User: This antibody Fv is designed against a bacterial BACON domain-containing protein.

Target: MEVNMSLFIKDPDATLDFAFDWSDWLATSETISSYTITAQDGITLETEAPHEQSESNGKIIYWLSGGTASSWYSVACKITTNAGRIDERTMTISVKDR

Starting design: VH: QVQLVQSGAEVKKPGSSVKVSCKASGGTLIRFAISWVRQAPGQGLEWMGWINAGGGKTNYAQKFQGRVIITADESSNTAYMELNSLKSEDTAVYYCAKDAPKKDGNQIEYLRGALGIWGQGTMVTVSS VL: DIVLTQTPLSLPVSLGDQASISCRSSQSLLDSGGENNLHWYLQKPGQSPKLLIYKASNRFSGVPDRFSGSGSGTDFTLKISRVEAEDLGVYFCSQNIKTNQLTFGAGTKLELK

Co-folded model of the target and the binder:
């Protein structure tokens, strides 16, 4: 299986939103019943306003802050749907001074 | 911390309708699903339906299909539940409740239907 | 529809007792991911319900460790290791294995002898 890493770039001082998007993967009436987002140590998951999480129509938005310049961090999201399907995706956050 | 504040108590006649509001403070209401749950005096909890954030998609319990309309207004940070063709059996406290993600260190966990945040309830009395 | 049966419906206790409340489901609540979609709530007199346990065994934020949940599939238990006055009220189990069929048990009233 070819693994295509989703690589995103973040300045260490930025607080940015990122998305895991299952909208094309979900069947028409299928919804996400649960998800777990796991970030590698060294980068911060934000949860408080104005950096709230959201899930709408299979698109999960989350926020990250911090990280050390010249470092890479993985963030994984695992979902379970109301049809019992399970999928996990990982994105890589490259922290770089801009 | 997100708090849900509901509209005040209502007294209604049979055959009429009621619309209860649920306003969020300290956070954005429609980021996750919003459920409505009622409790008749001295009785248990009864789920009525939910609305999915941002999309306006709804799911209603079969018992309430055709009588309940659940909506959300993003600009006012408020959800609504309208119940039509009221009967005396609809006398209850009506709650809005919201799924609440939990952060635990490097993880955030969300489970739809684990209602972590509840409004204070709205008493609706249906009598002639 | 999925029915949740709680036992007992009334549980008289003295403060400091251990308490155990059962919830039985008409269908398995274990999803394909290995998680049980069974949750526990406490409703104190005059208050809204509050979430205690989600996914059968996980304590929600701010819930004291004297509360524990266990079970899988169709049989679930909530235990309170040392009942305190603030624990009195009605306990409800709920399930959401199907997102359009959220249901609750009838409740167990935890009350003083």

How does it sit?

Expert: All structures and binding effects here come from computation, not experiment. Numbering runs sequentially along each chain.

CDR-H3 lies along a target strand: heavy-chain Asn106, Ile108, Tyr110 and Arg112 pair backbone to backbone with target Ala39, Ile37, Tyr35 and Ser33. CDR-H1 meets target Glu52 through Glu55, and light-chain Ser32 touches target Gly84. This design is the reference until a mutant beats it.

User: Is binding better after heavy-chain G55D+P101R with light-chain S32A, or not?

Expert: Better, by prediction, so this becomes the reference. Heavy-chain Pro101 only grazes target Gln53, whereas Arg101 packs against target Thr47, hydrogen-bonds to its backbone and forms a salt bridge with Glu48. Heavy-chain Asp55 stays peripheral, and light-chain Ala32 gives up the hydrogen bond to target Gly84. The arginine plausibly suits this acidic loop, but its effect isn't isolated.

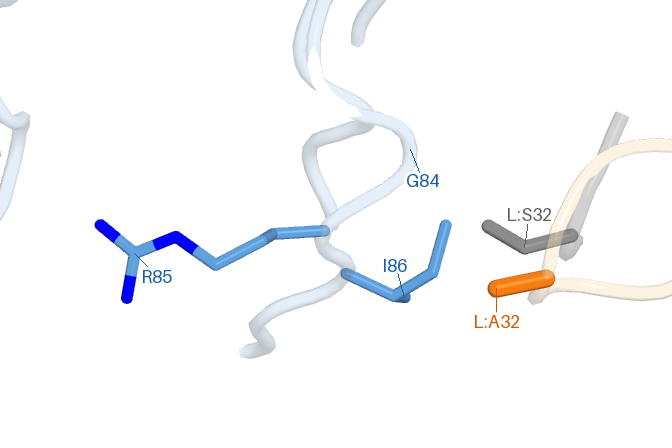
Light-chain S32A beside target Gly84, Arg85 and Ile86, with the old side chain gray, the new orange and target residues blue. The close-ups each come from a single predicted structure, whose polar contacts are dashed; the discussion ignores those that don't recur across predictions.

User: With heavy-chain D55F+K57P+R101S, is binding tightened or loosened?

Expert: Greatly loosened, by the look of the prediction. Ser101 loses the arginine's contacts with target Thr47 and Glu48, Pro57 loses lysine's hydrogen bond to target Asn57, and Phe55 finds no lasting partner.

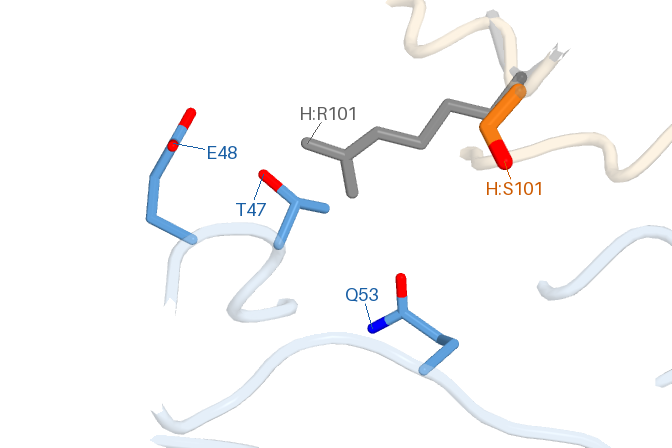
Heavy-chain R101S near target Thr47, Glu48 and Gln53.

User: True or false: heavy-chain G27R+N106S with light-chain G33A binds less tightly than the reference.

Expert: True, it is predicted to bind far less tightly. Heavy-chain Arg27 gains a salt bridge to target Glu48, but its neighbors Thr28 and Arg31 lose hydrogen bonds, suggesting a disturbed CDR-H1. Heavy-chain Ser106 keeps only the backbone pairing with target Ala39, while light-chain Ala33 adds little.

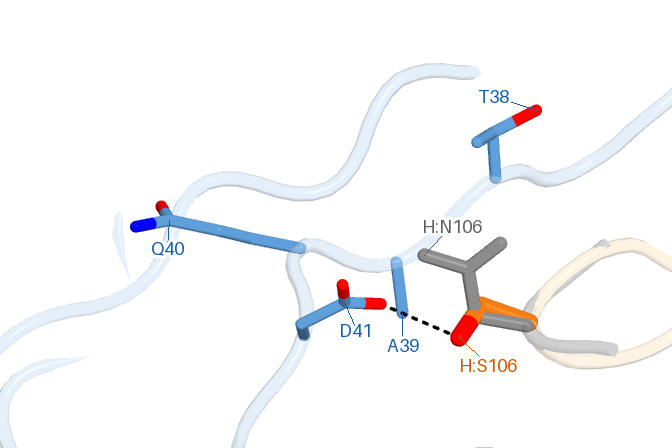
Heavy-chain N106S beside target Thr38 through Asp41.

User: I'd welcome your opinion on whether heavy-chain G27M+D55V+E109I pushes affinity up or down.

Expert: Sharply down, as computed. Three residues that only brush the target become hydrophobic. The mutant can't be placed reliably, so contacts offer no explanation.

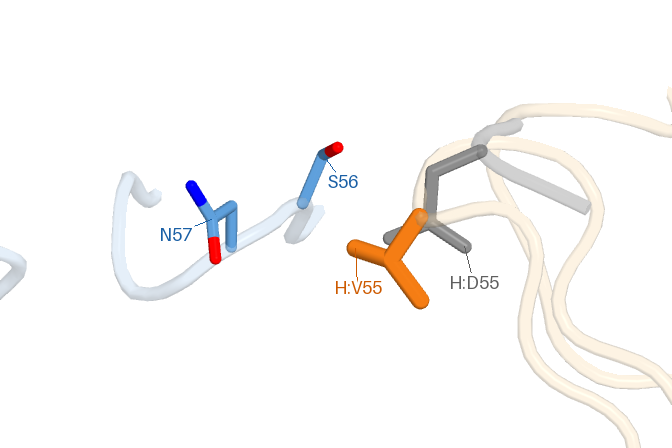
Heavy-chain D55V near target Ser56 and Asn57.

User: Is binding better after heavy-chain N106T, or not?

Expert: Not. It's predicted to be much worse. Threonine keeps the hydrogen bonds to target Ala39 but loses asparagine's packing against it. A short side chain that branches next to the backbone may fit this end of the strand poorly.

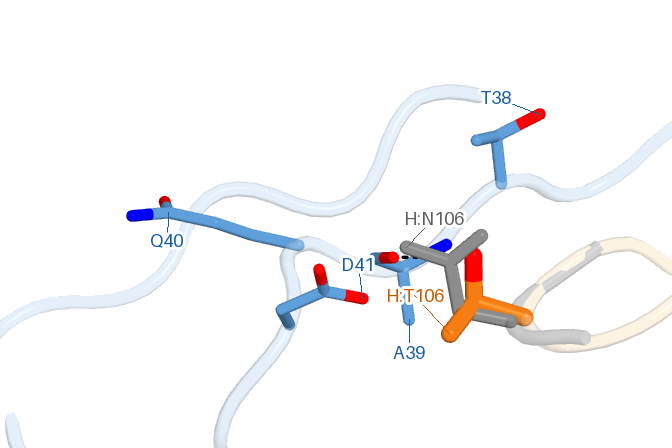
Heavy-chain N106T beside target Thr38 through Asp41.

User: Does light-chain G33E tighten or loosen binding?

Expert: It loosens it, in the model. Where glycine skims target Ile86, glutamate packs against it, forms a salt bridge with target Lys78 and hydrogen-bonds to Thr80. However, heavy-chain Arg112 loses its backbone pairing with target Ser33, which may outweigh those gains.

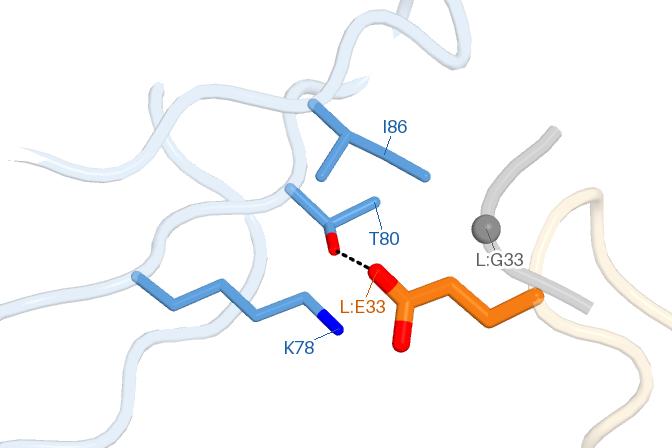
Light-chain G33E near target Lys78, Thr80 and Ile86.

User: True or false: heavy-chain L111D binds less tightly than the reference.

Expert: False; it is predicted to bind more tightly and becomes the reference. Leucine has no stable contact, while aspartate rests against target Ser34. A smaller, polar side chain probably suits this serine-rich stretch. Nearby, heavy-chain Arg101 moves its hydrogen bond from the backbone of target Thr47 to that of Gln53, and heavy-chain Arg112 trades its salt bridge with target Glu55 for a hydrogen bond to Thr31.

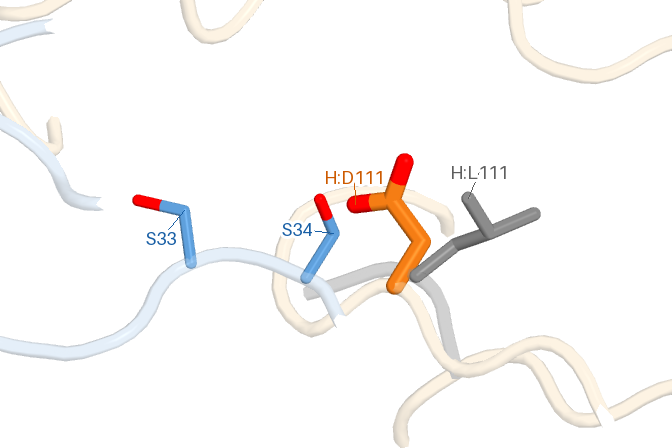
Heavy-chain L111D beside target Ser33 and Ser34.

User: Would you say heavy-chain F32R+Y110F+D111Q pushes affinity up or down?

Expert: Down, by prediction. Arg32 turns a faint contact with target Glu52 into a salt bridge, but heavy-chain Arg31 loses its own, as though they compete. Phe110 keeps the pairing with target Tyr35, though neither it nor Gln111 retains the packing against target Ser34.

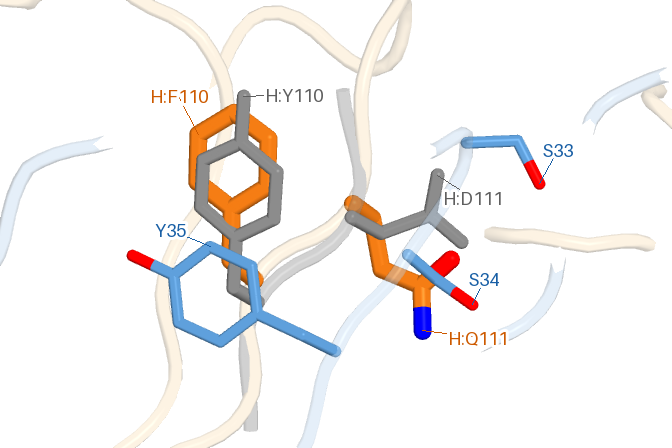
Heavy-chain Y110F+D111Q along target Ser33, Ser34 and Tyr35.

User: Is binding better after heavy-chain K103H+N106K with light-chain G33M?

Expert: No, it is computed to be worse. Heavy-chain Lys106 reaches target Asp41 for a salt bridge but gives up asparagine's side-chain hydrogen bonds to the target backbone at Ala39, Gln40 and Ile43. Heavy-chain His103 loses the bond to target Leu45, and heavy-chain Asp111 leaves target Ser34. Light-chain Met33 adds packing against target Lys78, Thr80 and Ile86, apparently not enough to compensate.

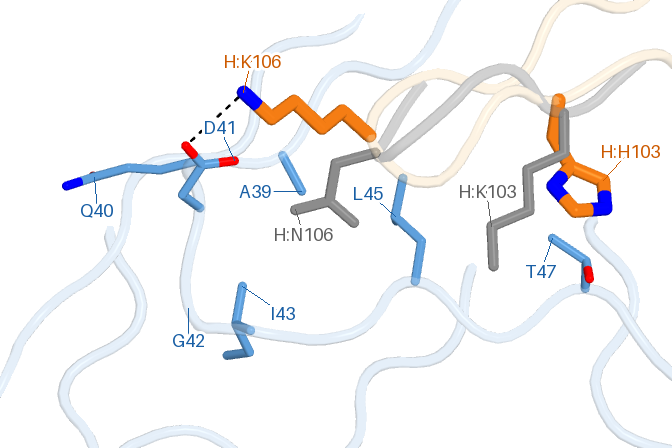
Heavy-chain K103H+N106K near target Ala39, Asp41, Leu45 and Thr47.

User: With heavy-chain F32R+D55N+N106P, is binding tightened or loosened?

Expert: Much loosened, the prediction suggests, and no dependable bound arrangement emerges. Proline lacks a backbone amide hydrogen and could break the pairing with target Ala39, but that is inference, and the other substitutions may contribute.

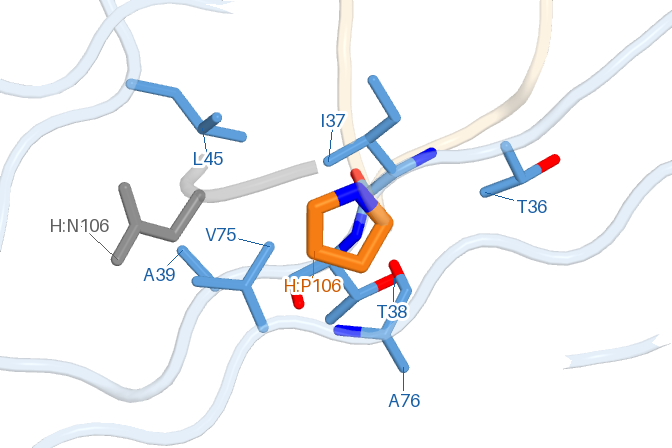
Heavy-chain N106P, laid onto the reference's pose, near target Thr36 through Ala39 and Leu45.

User: True or false: heavy-chain N52Q+N106L with light-chain N100F binds less tightly than the reference.

Expert: False; predicted binding is roughly equal, and the reference stays. Heavy-chain Gln52 preserves the hydrogen bonds to target Glu55. Heavy-chain Leu106 loses the side-chain hydrogen bonds but keeps the backbone pairing and leans on target Asp41. Light-chain Phe100 gains packing against target Thr31 and Asn82, so gains and losses may cancel.

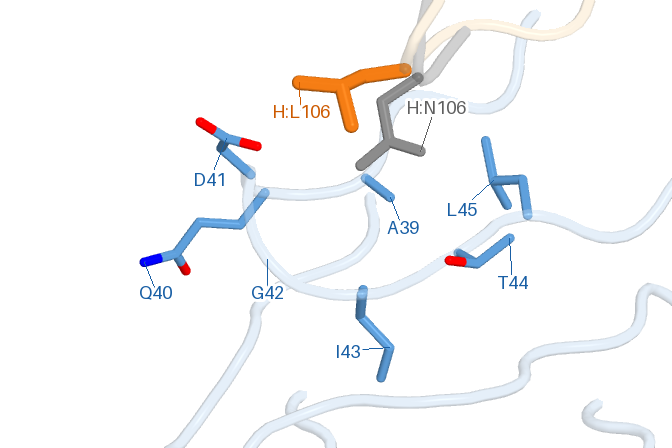
Heavy-chain N106L beside target Ala39 through Leu45.

User: In your view, does heavy-chain K103V push affinity up or down?

Expert: Down, as modelled. Valine still touches target Thr47 but cannot make lysine's hydrogen bond to the backbone of target Leu45. That bond comes and goes even with lysine, so losing reach and positive charge near an acidic loop may also matter.

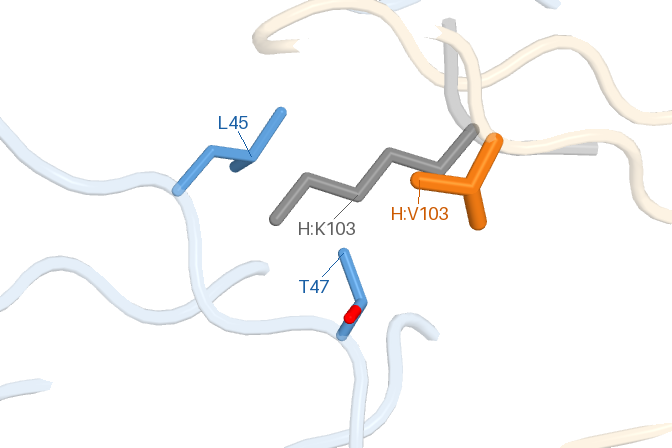
Heavy-chain K103V near target Leu45 and Thr47.

User: Is binding better after heavy-chain T28Y, or not?

Expert: Not. It's expected to be worse. Tyrosine lies against target Pro50 but drops threonine's side-chain hydrogen bond to target Glu52. Heavy-chain Arg31 also loses its salt bridge to that glutamate, so the bulky ring may unsettle the loop.

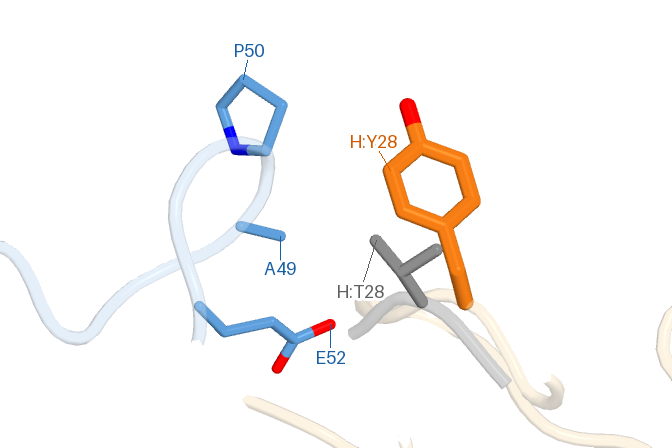
Heavy-chain T28Y near target Ala49, Pro50 and Glu52.

User: With heavy-chain N52T, is binding tightened or loosened?

Expert: Seemingly neither, by prediction, so the reference stands. Threonine loses asparagine's hydrogen bonds to target Glu55, while heavy-chain Arg112 regains a salt bridge there, perhaps compensating.

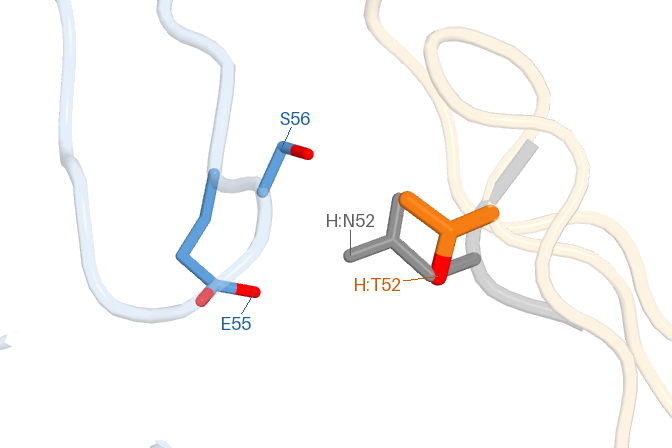
Heavy-chain N52T beside target Glu55 and Ser56.

User: True or false: heavy-chain R31I+K57R with light-chain G33R binds less tightly than the reference.

Expert: True, far less tightly in the model. Heavy-chain Ile31 keeps its packing but loses the salt bridge to target Glu52 and the hydrogen bond to Pro50. Heavy-chain Arg57 swaps a hydrogen bond to target Asn57 for a salt bridge with Glu55. Light-chain Arg33 contacts target Thr80 and Ile86 but brings positive charge close to Lys78. Both the lost attraction and the new repulsion could hurt.

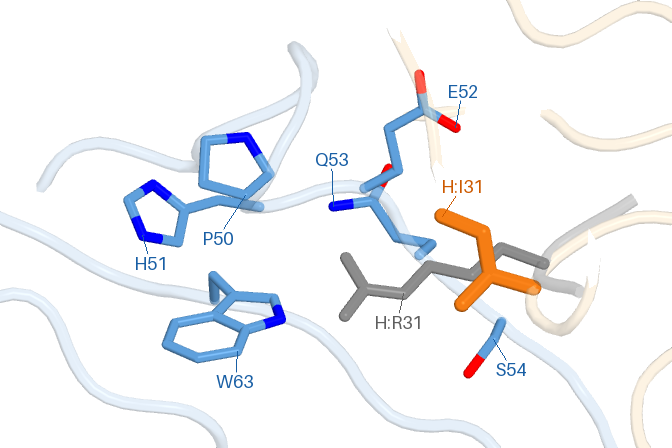
Heavy-chain R31I near target Pro50 through Ser54 and Trp63.

User: I'd welcome your opinion on whether heavy-chain T28L+R31K+Y110F moves affinity up or down.

Expert: Up, as predicted, making this the reference. Lys31 keeps arginine's contacts, including the salt bridge to target Glu52, and adds a hydrogen bond to that residue's backbone. Leu28 gives up threonine's bonds to the same glutamate. Phe110 holds target Ser34 and Tyr35 as tyrosine does, suggesting the hydroxyl is dispensable. Heavy-chain Gly54 also gains a hydrogen bond to target Ser56. No one substitution can take the credit.

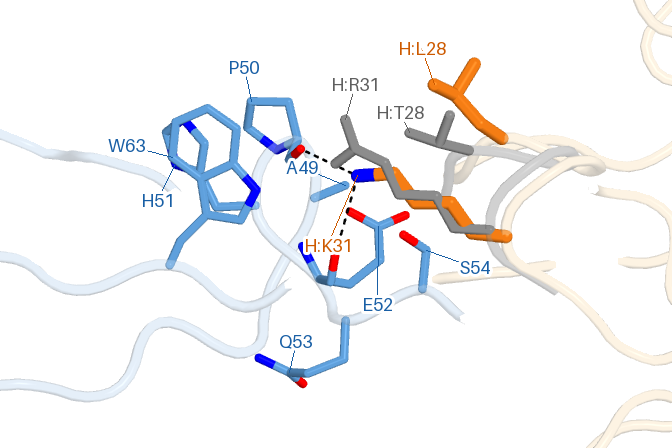
Heavy-chain T28L+R31K near target Ala49 through Ser54 and Trp63.

User: Which design is best overall?

Expert: This latest reference, predicted to bind far better than the start, with a confidently modelled interface. It carries heavy-chain T28L+R31K+G55D+P101R+Y110F+L111D and light-chain S32A.

Final design: VH: QVQLVQSGAEVKKPGSSVKVSCKASGGLLIKFAISWVRQAPGQGLEWMGWINAGDGKTNYAQKFQGRVIITADESSNTAYMELNSLKSEDTAVYYCAKDARKKDGNQIEFDRGALGIWGQGTMVTVSS VL: DIVLTQTPLSLPVSLGDQASISCRSSQSLLDAGGENNLHWYLQKPGQSPKLLIYKASNRFSGVPDRFSGSGSGTDFTLKISRVEAEDLGVYFCSQNIKTNQLTFGAGTKLELK

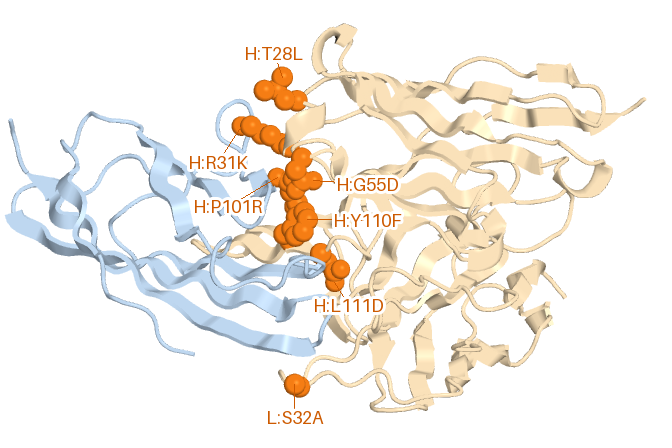
The whole final complex, with the target pale blue, the binder pale orange and side chains that differ from the start as orange spheres.

User: What does this target want from a binder?

Expert: The predictions favor a CDR-H3 that pairs its backbone with target Ser33 through Ala39. Along it, they favor heavy-chain Asn106 bonding to the target backbone, hydrophobic Ile108, an aromatic ring at 110 and aspartate over leucine at 111. The case for Ile108 and the ring rests on contacts alone.

Facing target Thr47 through Glu52, they favor long, positive side chains at heavy-chain 31, 101 and 103, though only 103 is tested alone. Heavy-chain 52 tolerates other polar residues.

They disfavor threonine at heavy-chain 106, probably serine and proline there too, and tyrosine at heavy-chain 28. Every mutant replacing light-chain Gly33 also fares worse. Added contacts at the rim appear to be a poor trade when they cost the strand pairing or the hold of heavy-chain 31 on target Glu52.